The target is a probable endolytic peptidoglycan transglycosylase, RlpA, from Chitinophagaceae; the sequence may represent one domain of the protein.

Target sequence: MKGIISLLVAIFLGITGLQAQQLPSAGDTSYCLAPEYFNVAPPVVTKTYMGIASFYSAHLDGTKTATGETFRNSKFTAASNHMPLNTWVRVTNLNNGNSVIVRINDRMHPRMKKKGRVVDLSRAAAKALDFMKKGLTKVKVEEVPAGTID

Its site combines strands, loops and short helices, presenting exposed backbone, hydrophobic patches and charged side chains. The binder is a 91-residue minibinder.

Starting sequence: MRREDRAALDELVEALRRNPALRELFAAGLAADADYGELSGEDGVEEAAEHFRRAFRPENRERLRRRLRARGVTERDFRAFERAVRLLARQ

Modelled complex:
């Protein structure tokens, strides 16, 4: 499997005459602060999921998600196969305690749930959780009311 | 390497040679692999596979095909590229 990818890289470099270069990350985290929400009460029963998180590649901006919306790495969204579309969740990186609120707007290939993947995050969300260098992290995912602000 | 896998790779090479648009798309896939930092081995392969599975999902495939056709990619070369992506994404 790895041999095929390495072969494809070598072929591509030979065709184009390009040397291998590391492309810069396109992480832009522009967002507007929402108004203060100081009256949010936690739910009595909250569904919680544990597993592995990763994130979308930079090139997927402009593709359609499972909700039919246009995917943007700058927005705080995620893919999951564990909960209904449009569920809001708090995702906590268990390695450092950082958390972010995202809305589930997409799905993953079914094999990803079998492999323990619980969410794939937009790059803005992954950057806020501070694990992009490692590529994967363990997370806790908690359902929260829509509009929740941390 | 299997004989049919070699034939699919040969078709990919020719499709990439003919089409700058396919070279750009292929390079974006390689950049996506690099974006996962220190991730390697089977985990790195899985992330690359999921990138391509998302790019070629039914809800995205026709839009991608139209964009590539507008840039001169023939149906034959699009299908050659798609076959190669399916090899990477086969699980």

Initially, the binder's third helix lies against the target segments S54–L60 and H109–D120, while the preceding loop reaches target R123 and K133–L136. Other contacts involve the target's hydrophobic N-terminal stretch. All structures and outcomes here come from computational predictions of the interface, not from measurements.

## Variant 1: L30F

For binding to the target, L30F is predicted to be beneficial. In the binder's second helix, L30 rests against target V9 and F12. The larger phenylalanine makes no steady target contact, and binder A27 also loses F12, so the contacts do not explain the gain. L30F is carried forward.

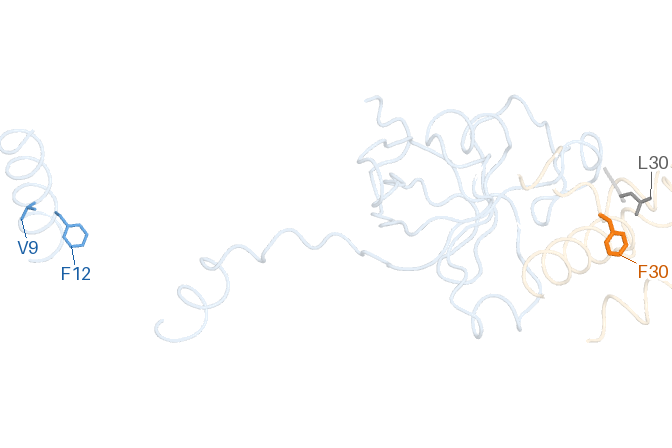
L30F is shown with target V9 and F12, with the old side chain gray, the new one orange and target residues blue. In every panel, a dashed line is a polar contact in that particular model; the description keeps to bonds found in a majority of the models.

## Variant 2: G29S and A31G

The model indicates that G29S with A31G strengthens the interface. Neither position, in the second helix and following loop respectively, holds a steady target contact before or after. The binder shifts: its L12 gains target L8, and its R63 gains target T63 and the D61 backbone, while its A28 loses target H59 and its Y36 loses a hydrogen bond to target F55. The benefit may be indirect, through altered backbone preferences. Both substitutions are kept.

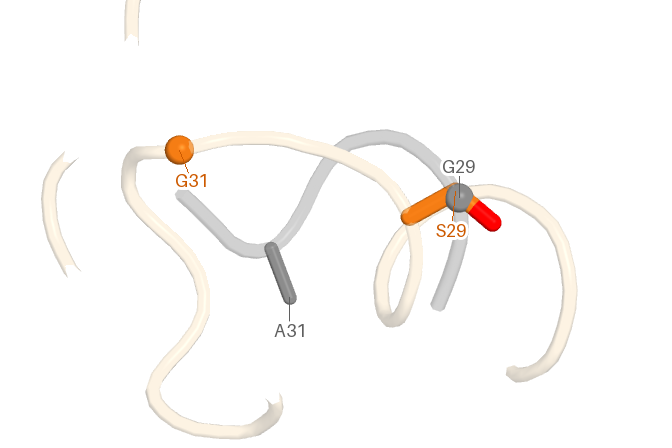
G29S and A31G are shown with the old binder laid onto the new pose and no target residue close enough to draw.

## Variant 3: R17L and R53L

With R17L and R53L, the binder is expected to bind about as tightly as the best design so far. Binder R17, in the first helix, only grazes target I5. In the third helix, leucine preserves R53's contact with target H109 and removes a positive charge near target R111. Arginine thus seems dispensable here, but the pair is not adopted.

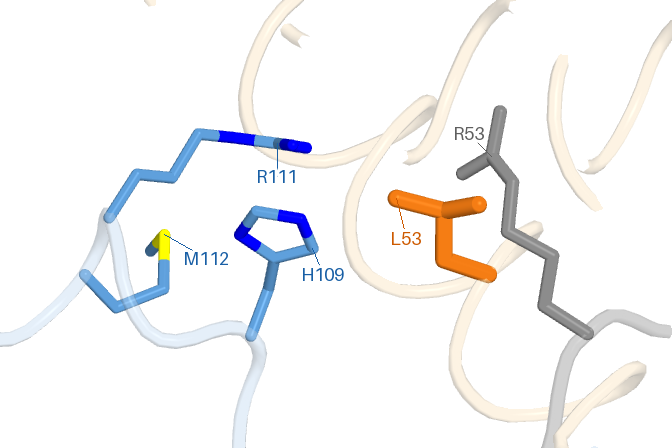
R53L is shown with target H109, R111 and M112.

## Variant 4: D35Y and R57L

Compared with the best design so far, the binder carrying D35Y and R57L shows a large loss of predicted affinity. Both original loop residues make polar contacts. D35 forms a salt bridge with target R123 and hydrogen bonds to S57 and the A58 backbone, while binder R57 pairs with target D106 and bonds to the R107 backbone. Neither replacement can form a salt bridge, which may explain why no reliable pose emerges. Both are discarded.

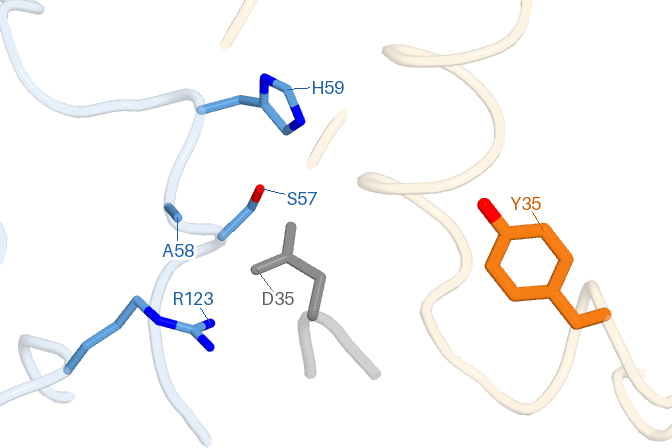
D35Y is laid onto the earlier design's pose, beside target S57, A58, H59 and R123.

## Variant 5: E47L, E59D and R67K

When E47L, E59D and R67K are applied, binding is predicted to weaken greatly. In the third helix, E47 hydrogen bonds to target S54 and pairs with R117; leucine merely brushes them. The fourth-helix changes are conservative, with D59 still meeting target K64 and K67 giving up only a marginal contact. E47L is the likeliest cause, although it is not isolated and the pose shifts. None is retained.

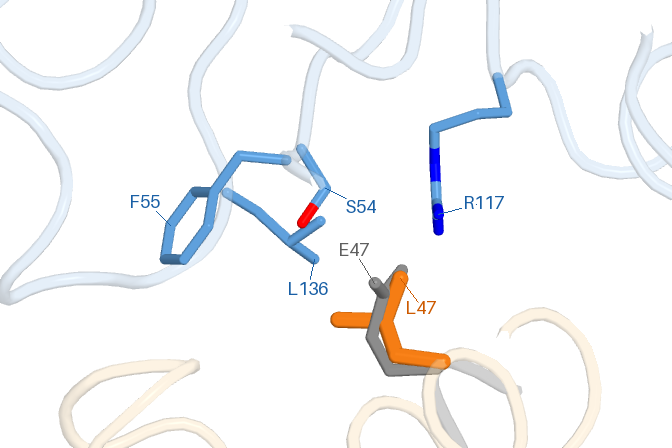
E47L is shown with target S54, F55, R117 and L136.

## Variant 6: L39K and R57Y

The affinity of the L39K and R57Y variant is estimated to be far below that of the best design so far. Binder loop residue L39 nestles against target G135 and L136, a nonpolar contact probably ill suited to lysine. Tyrosine at binder position 57 cannot preserve the salt bridge to target D106. Either could account for the uncertain placement of this variant, which is set aside.

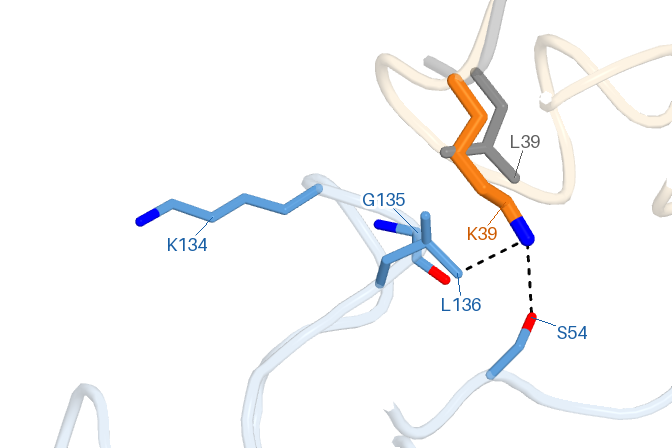
L39K is shown with target S54, K134, G135 and L136.

## Variant 7: A28R

For binding, A28R is predicted to be largely inconsequential. This second-helix position is peripheral: alanine skims target H59, and arginine skims A58. Elsewhere, binder H51 gains a hydrogen bond to target H59 while binder D35 loses its salt bridge to target R123, changes that may offset each other. Alanine stays.

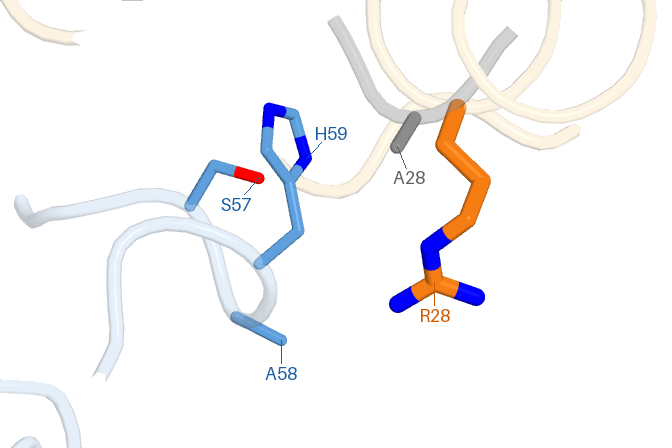
A28R is shown with target S57, A58 and H59.

## Variant 8: V13L, R17K and D35L

According to the model, V13L, R17K and D35L together weaken the interface severely. The first helix gains packing, L13 against target I5 and L8, and K17 against target M1. However, L35 abandons aspartate's polar network with target S57, A58 and R123 and scarcely reaches G135. That loss plausibly outweighs the added packing, and the variant is dropped.

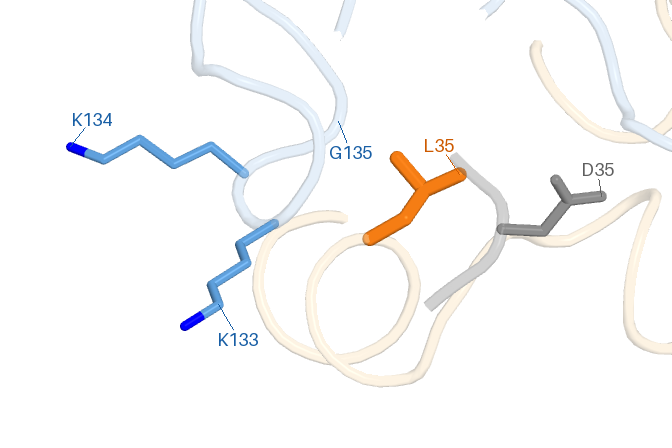
D35L is shown with target K133, K134 and G135, the old binder laid onto the new pose.

## Variant 9: D35N and E50L

With D35N and E50L, the binder is expected to bind far less tightly. Asparagine resembles aspartate in shape but lacks the charge that pairs with target R123. In the third helix, E50 lies against target M108 and M112 and hydrogen bonds to the H109 backbone, a bond that leucine's side chain cannot make. No dependable pose results, the two effects cannot be separated, and neither change is kept.

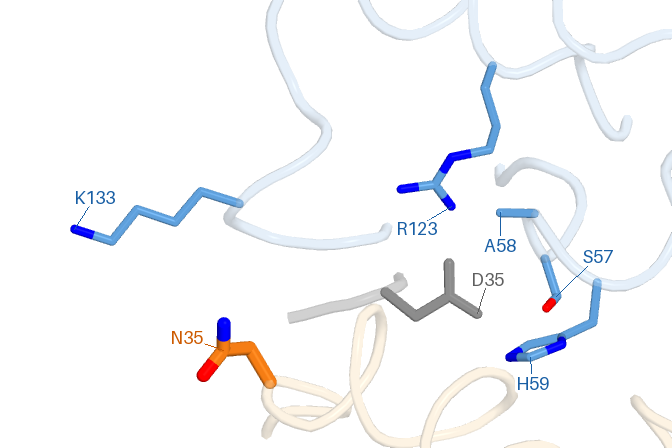
D35N is laid onto the earlier design's pose, beside target S57, A58, H59, R123 and K133.

## Variant 10: L39A, E46P and E50A

Relative to the best design so far, the binder carrying L39A, E46P and E50A shows a steep fall in computed affinity. The alanines shorten side chains that meet target G135 and L136, and M108, H109 and M112, respectively. Proline removes E46's salt bridge to target R111 and may distort the third helix. Any of these could leave the complex poorly defined, and all are rejected.

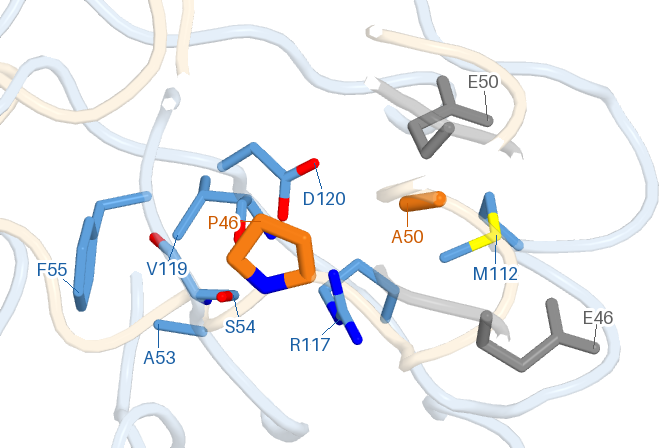
E50A and E46P are laid onto the earlier design's pose, with target residues including S54, M112, R117 and D120.

## Variant 11: R54W

When R54W is applied, modelled binding weakens sharply. From the third helix, R54 lies against target Y56 and L60 and forms a salt bridge with D120. Tryptophan offers hydrophobic surface but is rigid, bulky and uncharged, and the binder can no longer be placed with confidence. This single substitution suggests that the site favors arginine's combination of reach and charge. R54 stays.

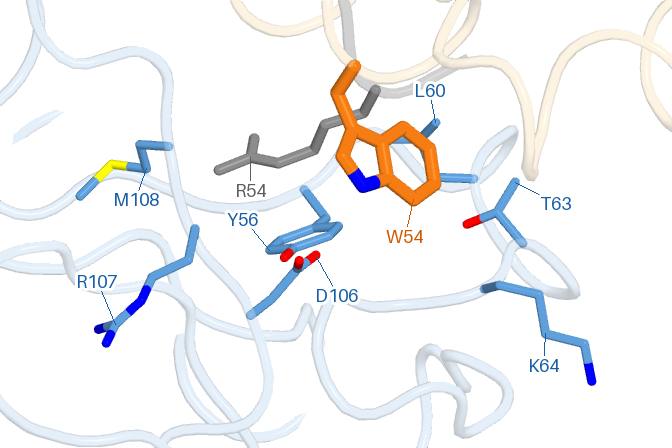
R54W is laid onto the earlier design's pose, with target residues including Y56, L60, D106 and M108.

## Variant 12: E38D

The E38D variant's affinity is estimated to be close to that of the best design so far. This loop residue shares a backbone-to-backbone hydrogen bond with target K133, which survives the shortening of the side chain. Aspartate trades packing against K133 for a salt bridge, with no evident net benefit, and is not adopted.

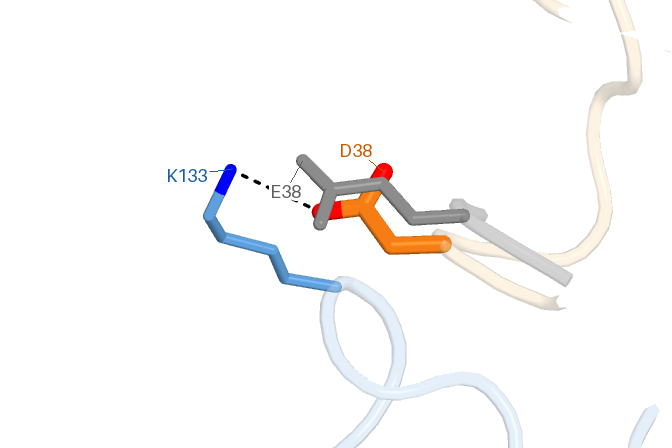
E38D is shown with target K133.

## Variant 13: E47F, N60H and R67M

For binding, the combination of E47F, N60H and R67M is predicted to be very harmful. Phenylalanine cannot reproduce E47's polar bonds to target S54 and R117. In the fourth helix, histidine may disturb N60's fit against target T63 and the K64 backbone, whereas R67 has little contact to lose. The pose is unresolved, but the result echoes the earlier variant containing E47L. None is carried forward.

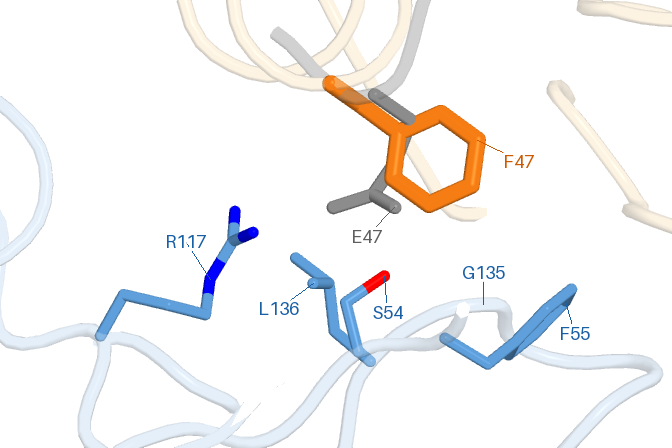
E47F is shown with target S54, F55, R117, G135 and L136.

## Variant 14: F26W, Y36E and G44A

The model finds that F26W, Y36E and G44A together strengthen the interface. Binder loop residue Y36 makes only glancing contacts, whereas E36 settles against target F55 and forms a salt bridge with R123. In the second helix, W26 gives up phenylalanine's contacts with target I4 and L8. Position 44 has no steady contact either way, though alanine may stabilize the third helix.

As the pose shifts, binder H51 gains a hydrogen bond to the target F55 backbone, and binder D35 loses those to target S57 and R123. The new salt bridge is a plausible contributor, but no substitution is isolated. All three are kept.

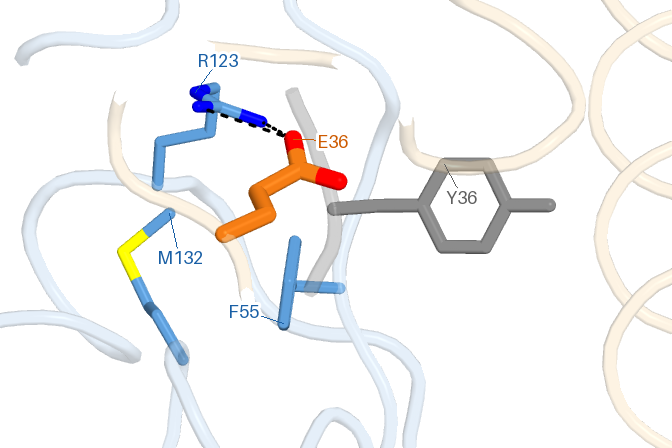
Y36E is shown with target F55, R123 and M132, the old binder laid onto the new pose.

## Variant 15: S29N, E36L and N60W

With S29N, E36L and N60W, the binder is predicted to bind much less tightly. S29 lies at the fringe of the interface, but leucine removes E36's charge beside target R123, and tryptophan replaces the small amide that bonds to the target K64 backbone. These losses may explain the lack of a convincing pose. The variant is discarded.

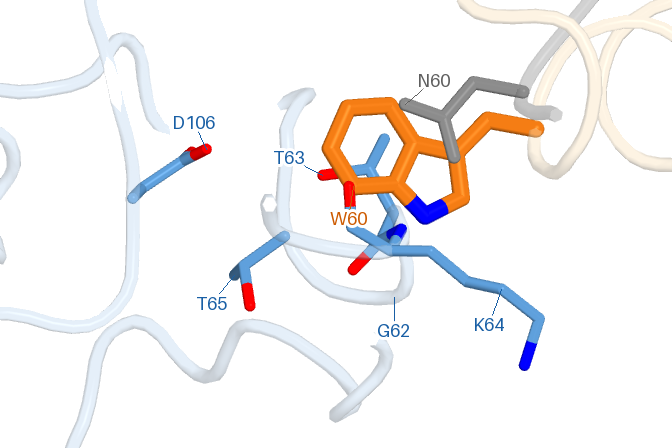
N60W is laid onto the earlier design's pose, beside target G62, T63, K64, T65 and D106.

## What the target favors

The best design overall is variant 14, carrying F26W, G29S, L30F, A31G, Y36E and G44A. Its predicted binding is far better than that of the starting design, and its interface is modelled with confidence.

Final sequence: MRREDRAALDELVEALRRNPALRELWAASFGADADEGELSGEDAVEEAAEHFRRAFRPENRERLRRRLRARGVTERDFRAFERAVRLLARQ

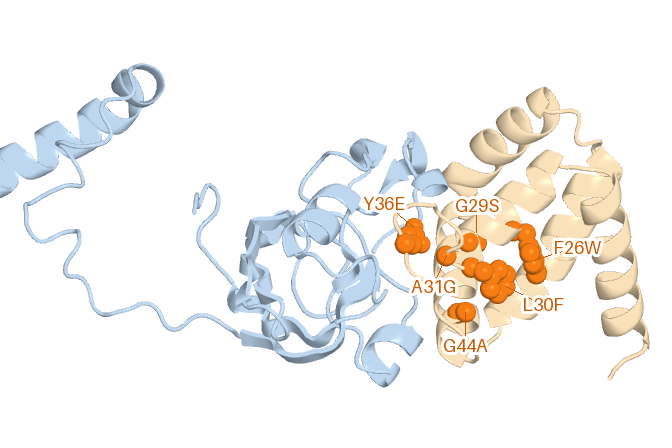
The final complex is shown with the target pale blue, the binder pale orange and side chains that differ from the start as orange spheres.

The predictions favor an interface built around a charged third helix. The clearest case is arginine at binder position 54, spanning target Y56, L60 and D120. Combined substitutions also support glutamates at 46, 47 and 50, facing target R111, S54 and R117, and the H109 backbone, respectively.

On one flank, the predictions favor an acidic loop near target R123, served in the final design by binder D33 and E36, and leucine at 39 against target G135 and L136. On the other, they favor binder R57 beside target D106 and the small polar N60 at the target K64 backbone.

The changes to avoid are hydrophobic replacements of these polar residues, and probably proline in the third helix or a charged or small residue at 39. Binder D35 is also prudent to keep, since every variant replacing it fares far worse, though always alongside other substitutions. Extra packing against the target's N-terminal stretch appears unnecessary, as predicted binding can improve while such contacts are lost.